Side-chain changes in a minibinder against a Prevotella DUF2059 protein

The surface this binder covers is largely helical, a stretch of aromatic and aliphatic side chains interspersed with charged ones. It belongs to a DUF2059 domain-containing protein from Prevotella, and the 64-residue minibinder lays two helices against it. All structures and effects on binding described here are computed, and none has been measured.

Target sequence: MNKEEAIKDLVNSFFIEFTKETIIKEVGKMPEQLEPKILKQIMLEHYEDIANAFHQSVYPQIAAINGIKTNDTTKEITPDMMKSVCMSETLFNTMVDTYRKNFIALLQGRMP

Starting binder: DRFVRFAAFLEGLEPFGEAHLARLEAAGDDSPRGRRRIATTRWNLRFLRMLKAVVREEIARRAQ

Predicted starting complex, target first:
């Protein structure tokens, strides 16, 4: 297994475990929905809500750091602006935690 | 370490977006709602890919 294949395996494993961990932490027991096949199906069926939760958790943080109003959807986020994610461990952790909360709310049906 | 975790999350989410876009395009819904769903999905994918590229570039820079 070359290095690139090992990274891909780690990525897939992390994503699945991250999602399971989040569900268990916030919802408690979800036995049949914890299987990778069922979780993958839920992700496909609800992609639009998941993608919106991701966007809502990450875009405002990047925009705020760069002085961009979040209600201005015509402003493009540039690669330089996105580098702010890489410059602050606290910001990175806040973005991840915000995404986790939005993702859990989606799965629990608590999002408005 | 955090860059690898973030890149892993972004790379894990991307195939779901690609599969969803393919389903929307195959459904052929020409209504304003159908067209908006496709456009929104393409925008979300573009945003996700750009963020992934920045994180992966940082990983590569640190590996040197």
């Amino acid at each position: 297994m070359n290095k690139e294949e090992a990274i891909k395996d780690l990525v897939n494993s992390f994503f699945i475990e991250f999602t399971k961990e989040t569900i268990i932490k916030e919802v408690g027991k979800m036995p049949e929905q914890l299987e990778p096949k069922i979780l993958k199906q839920i992700m496909l069926e609800h992609y639009e809500d998941i993608a919106n939760a991701f966007h809502q958790s990450v875009y405002p943080q990047i925009a705020a750091i760069n002085g961009i109003k979040t209600n201005d959807t015509t402003k493009e986020i540039t690669p330089d602006m996105m580098k702010s994610v890489c410059m602050s461990e606290t910001l990175f952790n806040t973005m991840v935690d915000t995404y986790r909360k939005n993702f859990i709310a989606l799965l629990q049906g608590r999002m408005p | 370490d955090r860059f690898v975790r973030f890149a892993a999350f972004l790379e894990g989410l991307e195939p779901f977006g690609e599969a969803h876009l393919a389903r929307l395009e195959a459904a052929g819904d020409d209504s304003p709602r159908g067209r908006r769903r496709i456009a929104t999905t393409r925008w979300n994918l573009r945003f996700l890919r750009m963020l992934k590229a920045v994180v992966r570039e940082e990983i590569a820079r640190r590996a040197q």

Each variant changes the binder, starting from the best design so far, and is compared with that design.

What does F3R+F16L do, when Phe3 rests on target Cys86 and Phe16 lies against target Phe15, Lys40, Met43, Leu44 and Tyr47? Predicted affinity is higher, and both changes carry forward. Arg3 forms a salt bridge with target Glu89, touches Phe92 and hydrogen-bonds to the backbone of Cys86 and Ser88, while Leu16 keeps target Met43 and Tyr47. Arginine plausibly suits this acid and its neighboring backbone carbonyls, though either change could be responsible.

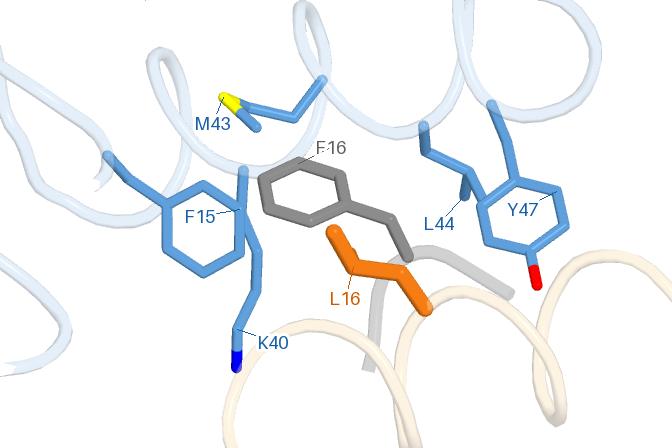
F16L beside target Phe15, Lys40, Met43, Leu44 and Tyr47, with the old side chain gray, the new one orange and target residues blue. Only one of the repeated predictions is pictured each time, with dashes for its possible hydrogen bonds; the text goes by what most predictions agree on, which may be fewer bonds.

How does G17W fare, given that Gly17 only grazes target Tyr47? It lowers predicted affinity. Trp17 reaches target Ala51, but binder His20 loses its hydrogen bond to target Glu48. The large ring may crowd a spot where the helices need to sit close.

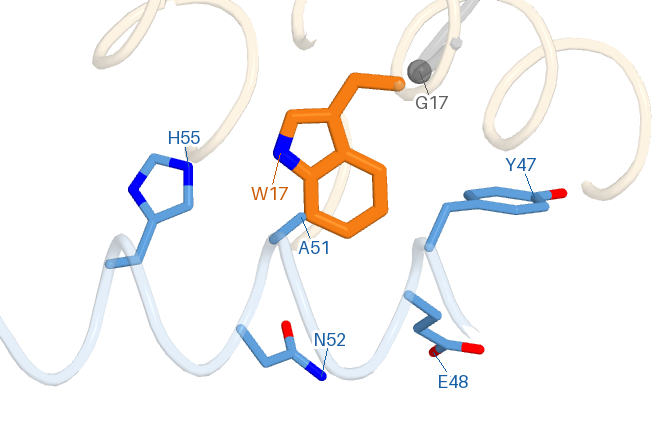
G17W with target Tyr47, Glu48, Ala51, Asn52 and His55.

What happens with M50P, at a methionine that lies on target Thr78, Pro79 and Met82? Predicted affinity is about the same, so Met50 stays. Proline retains only target Met82, suggesting that the other contacts add little. Its tendency to disrupt helices brings no evident penalty here.

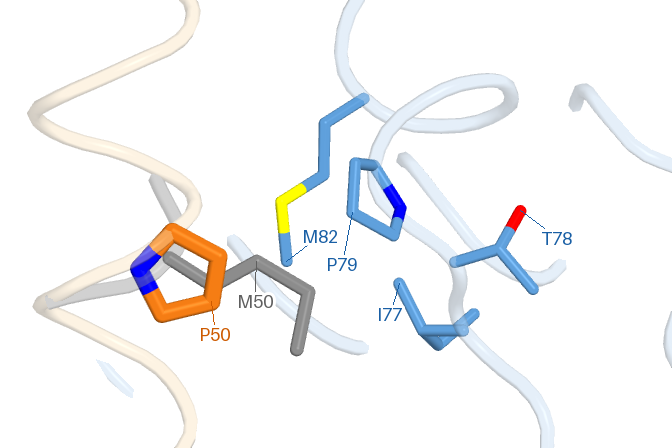
M50P with target Ile77, Thr78, Pro79 and Met82.

Binder His20 touches target Tyr47 and hydrogen-bonds to Glu48, while binder Arg61 just brushes target Met87. What follows from H20D+R61F? Predicted affinity is far lower. The binder shifts, Asp20 keeps only target Tyr47, and Phe61 finds no lasting partner. An acid beside target Glu48 may turn attraction into repulsion, but R61F could also contribute.

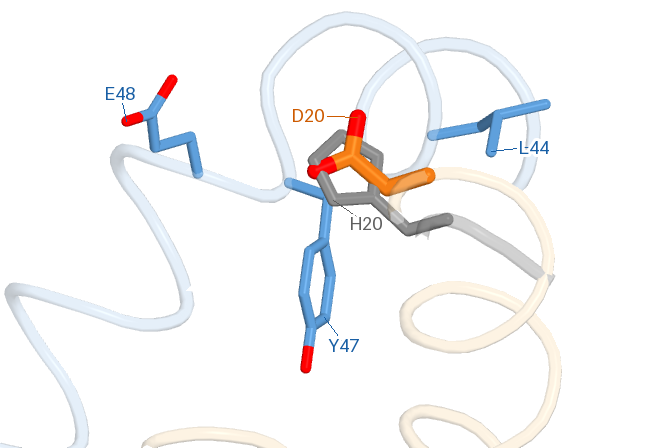
H20D with target Leu44, Tyr47 and Glu48.

What about G12W+W43Q, where Gly12 hardly meets target Val11 and Phe15, and Trp43 leans on target His55 and Tyr59? Predicted affinity changes little, and neither change is kept. Trp12 settles against target Leu39, Lys40 and Met43, while Gln43 has no regular contact. A gain may offset a loss, or both may be minor.

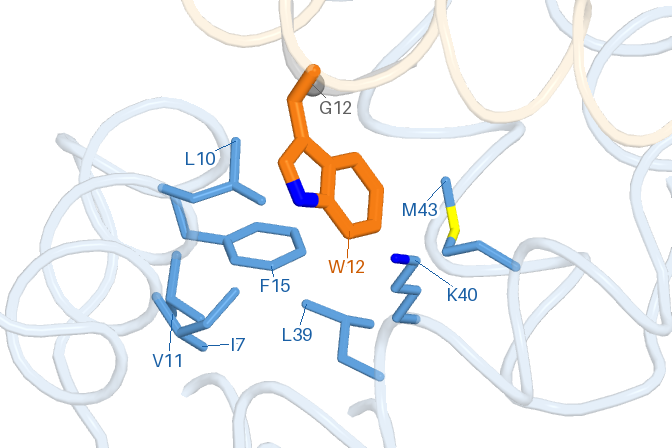
G12W with target Val11, Phe15, Leu39, Lys40 and Met43.

Binder Arg3 pairs with target Glu89 and bonds to the nearby backbone, and binder Trp43 still meets target His55 and Tyr59. How does R3Y+W43R compare? The pair gives higher predicted affinity and is adopted. Tyr3 lacks the salt bridge but keeps the bond to target Cys86 and lies against Glu89 and Phe92. Arg43 only skims target His55, and binder Asn44 gains a hydrogen bond to target Asn52. These contacts may outweigh those lost, though neither change can be credited alone.

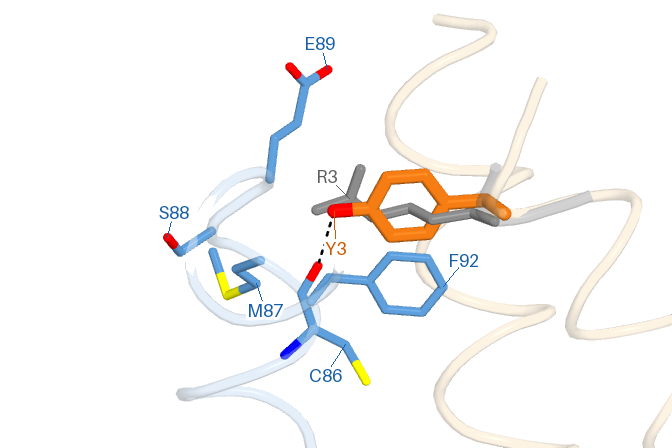
R3Y with target Cys86, Met87, Ser88, Glu89 and Phe92.

What comes of M50F+R61L, with Met50 on target Thr78, Pro79 and Met82, and Arg61 at the fringe of target Met87? Predicted affinity is much lower, and the binder cannot be placed reliably. A rigid ring may fit poorly at position 50, or the arginine may matter more than it appears to, but there are no dependable contacts to judge by.

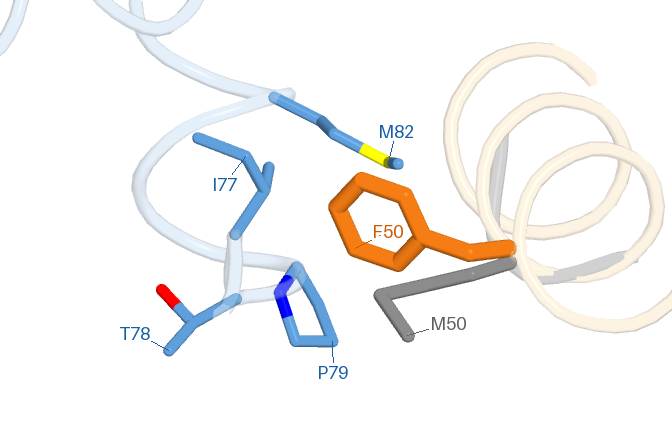
M50F laid onto the earlier design's pose, with target Ile77, Thr78, Pro79 and Met82.

Binder Arg23 scarcely reaches target Leu44, while binder Val54 nestles among target Pro79, Met82, Lys83 and Cys86. What does R23M+V54L do? The variant has lower predicted affinity. Met23 makes no stable contact, Leu54 misses target Cys86, and binder Phe47 loses target Ile77. The salt bridge from binder Glu57 to target Lys83 also goes. Leucine may be too long for this niche, although its effect is not isolated.

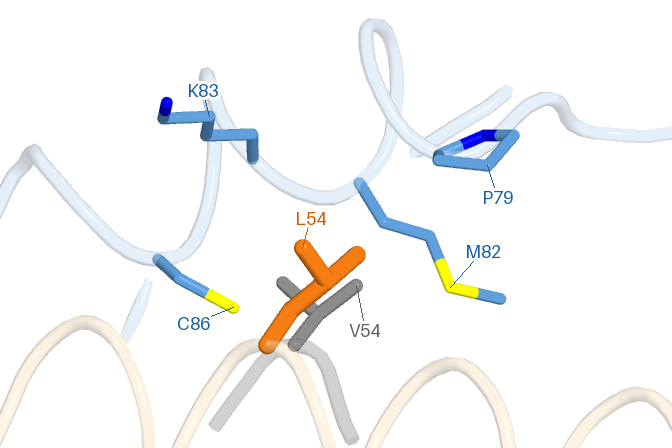
V54L with target Pro79, Met82, Lys83 and Cys86.

How does M50L+L51K turn out, when Met50 covers target Thr78, Pro79 and Met82, and Leu51 meets target Phe54 and Met82? Predicted affinity falls sharply, with no trustworthy arrangement of the complex. Since position 50 tolerates even proline, the likelier cause is lysine's charge in a nonpolar site.

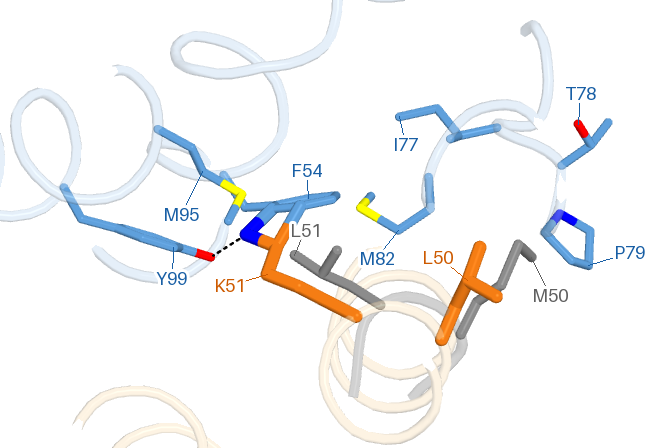
M50L+L51K with target Phe54, Thr78, Pro79, Met82 and Met95.

What is the effect of E57F+E58L, given that Glu57 forms a salt bridge with target Lys83 and Glu58 touches target Cys86 and Met87? Predicted affinity stays roughly level, and the glutamates remain. The new side chains meet the same partners, while binder Arg62 loses its salt bridge to target Glu89. Extra hydrophobic surface seems to offer no net benefit here.

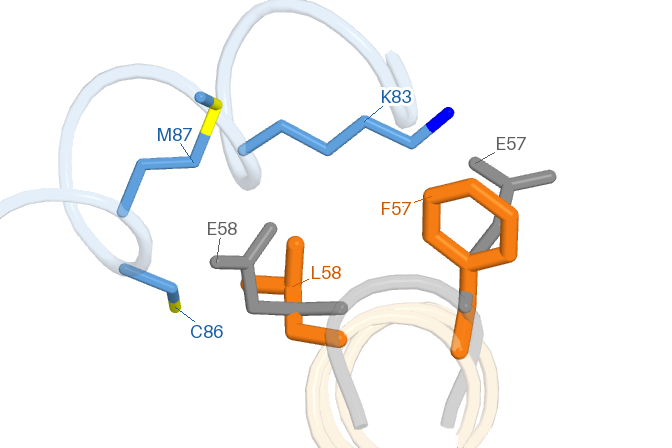
E57F+E58L with target Lys83, Cys86 and Met87.

And R23A+M50Q, which replaces an arginine glancing off target Leu44 and the methionine on target Thr78, Pro79 and Met82? There is little difference in predicted affinity, and the pair is set aside. Ala23 has no consistent partner and Gln50 keeps only target Met82, again suggesting that methionine's wider reach is dispensable.

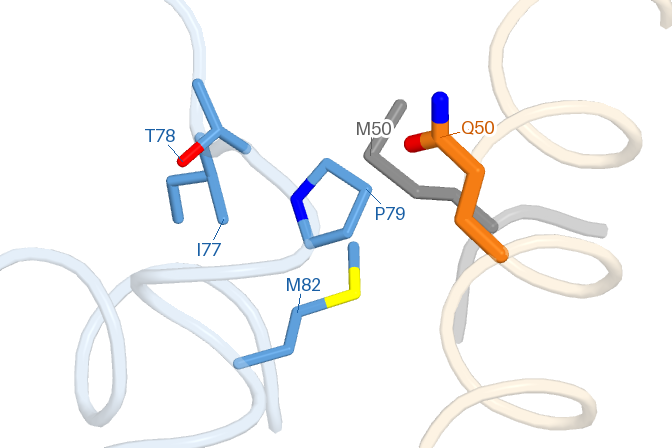
M50Q with target Ile77, Thr78, Pro79 and Met82.

Binder Leu24 and Arg61 make only faint contact with target Glu48 and Met87, respectively. What happens with L24F+R61P? Predicted affinity is far lower, and the binder's position becomes uncertain. The old contacts do not explain this. Proline may disturb the second helix, or phenylalanine the binder's own packing.

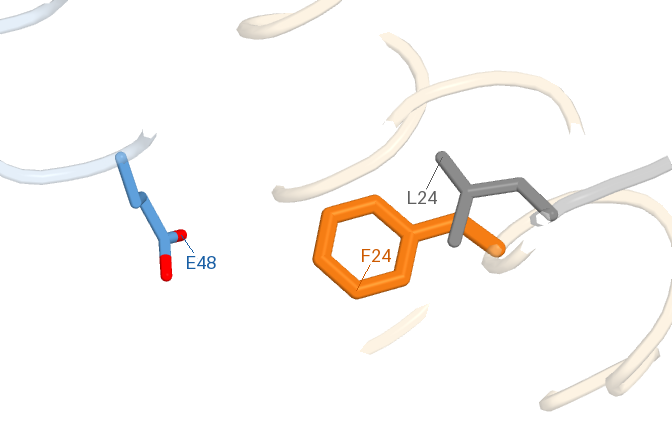
L24F with target Glu48.

What does Y3R+A19E bring, with Tyr3 against target Cys86, Glu89 and Phe92, and Ala19 just within reach of target Leu44? Predicted affinity rises, making this the best design so far. Arg3 regains the salt bridge to target Glu89 and keeps the Cys86 backbone bond, while Glu19 rests on target Leu44. The restored charge pair, the longer side chain at position 19, or both may help.

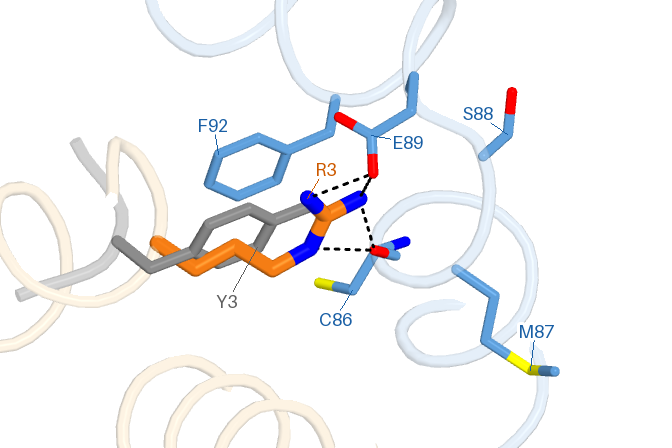
Y3R with target Cys86, Met87, Ser88, Glu89 and Phe92.

Binder Phe6 sits among target Phe54, Phe92, Met95 and Val96, and binder Leu51 touches target Phe54 and Met82. How does F6N+L51F fare? It has much lower predicted affinity. Asn6 hydrogen-bonds to target Asn93 and Arg100 but leaves Phe54 and Met95, while Phe51 adds target Val58, Cys86, Phe92 and Met95. The new contacts may not replace the buried ring at position 6, or Phe51 may crowd the site.

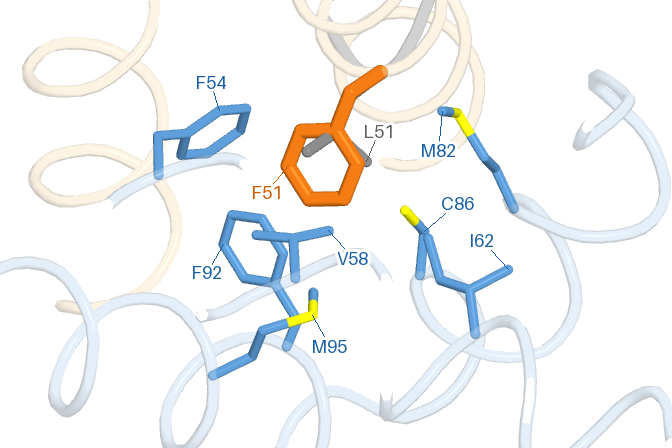
L51F with target Phe54, Val58, Met82, Cys86, Phe92 and Met95.

What follows from F9D, at a ring that lies against target Tyr99 and Phe103? Predicted affinity is higher, and the change is kept. Binder Asp9 forms a salt bridge with target Arg100, hydrogen-bonds to target Tyr99 and touches target Leu10. Binder Leu13 takes over the contact with target Phe103, and binder Arg5 pairs with the target's own Asp9. The small acid probably satisfies polar groups that a phenyl ring cannot.

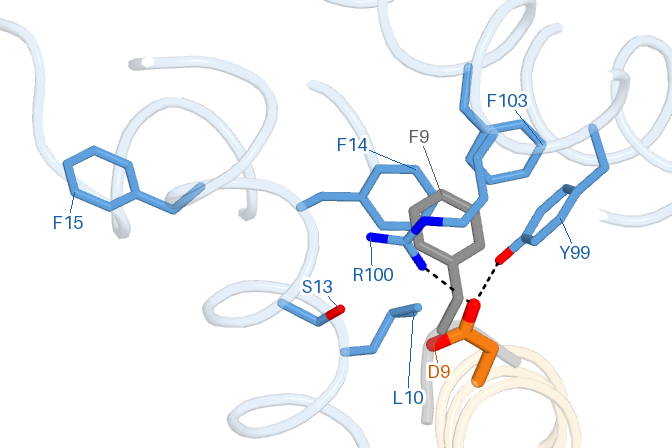
F9D with target Leu10, Tyr99, Arg100 and Phe103.

How does E18D compare, when Glu18 has a salt bridge to target Lys3? Predicted affinity is essentially unchanged, so Glu18 stays. The shorter aspartate holds no regular contact, suggesting that this charge pair contributes little.

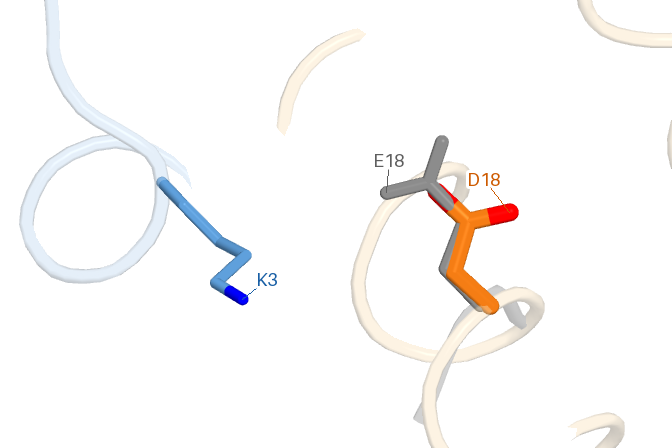
E18D with target Lys3.

Binder Asp9 engages target Leu10, Tyr99 and Arg100, and binder Glu18 pairs with target Lys3. What does D9W+E18Q do? Predicted affinity drops steeply. Trp9 lies on target Phe14 and Phe15 and still bonds to Tyr99, but the salt bridges to target Arg100, Asp9 and Lys3 disappear. Because E18D loses the Lys3 bridge at little cost, position 9 is the likelier cause.

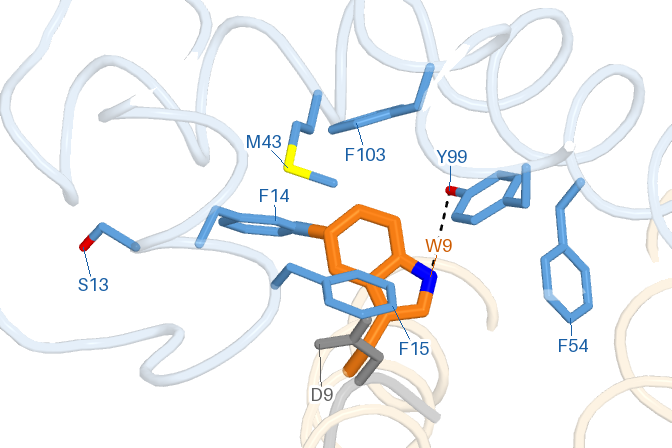
D9W with target Phe14, Phe15, Tyr99 and Phe103.

What comes of E57A, at the glutamate paired with target Lys83? Predicted affinity holds about steady, and Glu57 is retained. Alanine makes no lasting contact, so this salt bridge also seems expendable, perhaps because water competes for both charges.

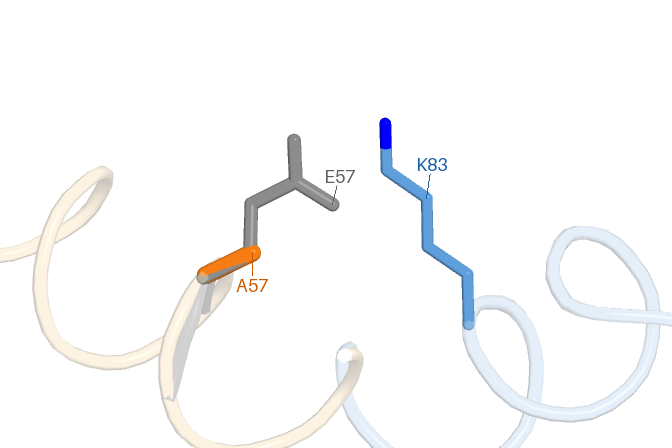
E57A with target Lys83.

How does F6T turn out, with Phe6 surrounded by target Phe54, Phe92, Met95, Val96 and Tyr99? The result is far lower predicted affinity. Thr6 keeps target Phe92 and hydrogen-bonds to Tyr99 but loses the rest. Like asparagine, a small polar side chain probably leaves this hydrophobic pocket underfilled, and here the change is tested alone.

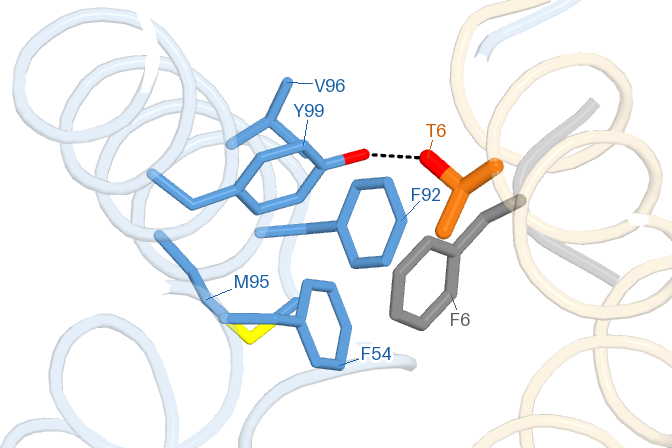
F6T with target Phe54, Phe92, Met95, Val96 and Tyr99.

The best design overall carries F3R+F9D+F16L+A19E+W43R. Its predicted affinity is far higher than that of the start, and its interface is modelled with confidence.

Its sequence: DRRVRFAADLEGLEPLGEEHLARLEAAGDDSPRGRRRIATTRRNLRFLRMLKAVVREEIARRAQ

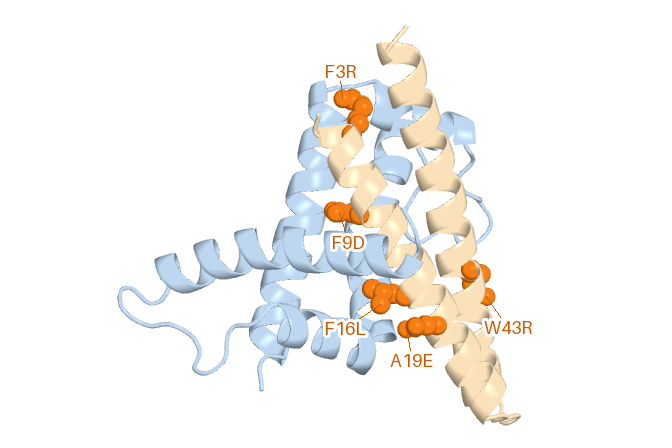
The whole final complex, with the target pale blue, the binder pale orange and side chains that differ from the start as orange spheres.

The predictions favor a hydrophobic center with well-placed charges around it. The clearest preferences are a large nonpolar ring at binder position 6, in the pocket around target Phe54 and Phe92, and a small acid at position 9, facing target Tyr99 and Arg100. Binder Leu10, Leu13, Phe47 and Leu48 also gather on target Phe54, though no variant tests them. Paired changes give more tentative support to leucine at binder positions 16 and 51, valine at 54, histidine at 20 beside target Glu48, and arginine or tyrosine at 3 beside target Glu89.

The predictions are tolerant of losing the salt bridges from binder positions 18 and 57, and of proline or glutamine at 50. They disfavor small polar residues at 6, aromatic rings at 9 and tryptophan at 17, and probably an acid at 20 or lysine at 51. They also argue for keeping binder Arg61 despite its slight contact, since every variant that replaces it has far lower predicted affinity, although always alongside a second change.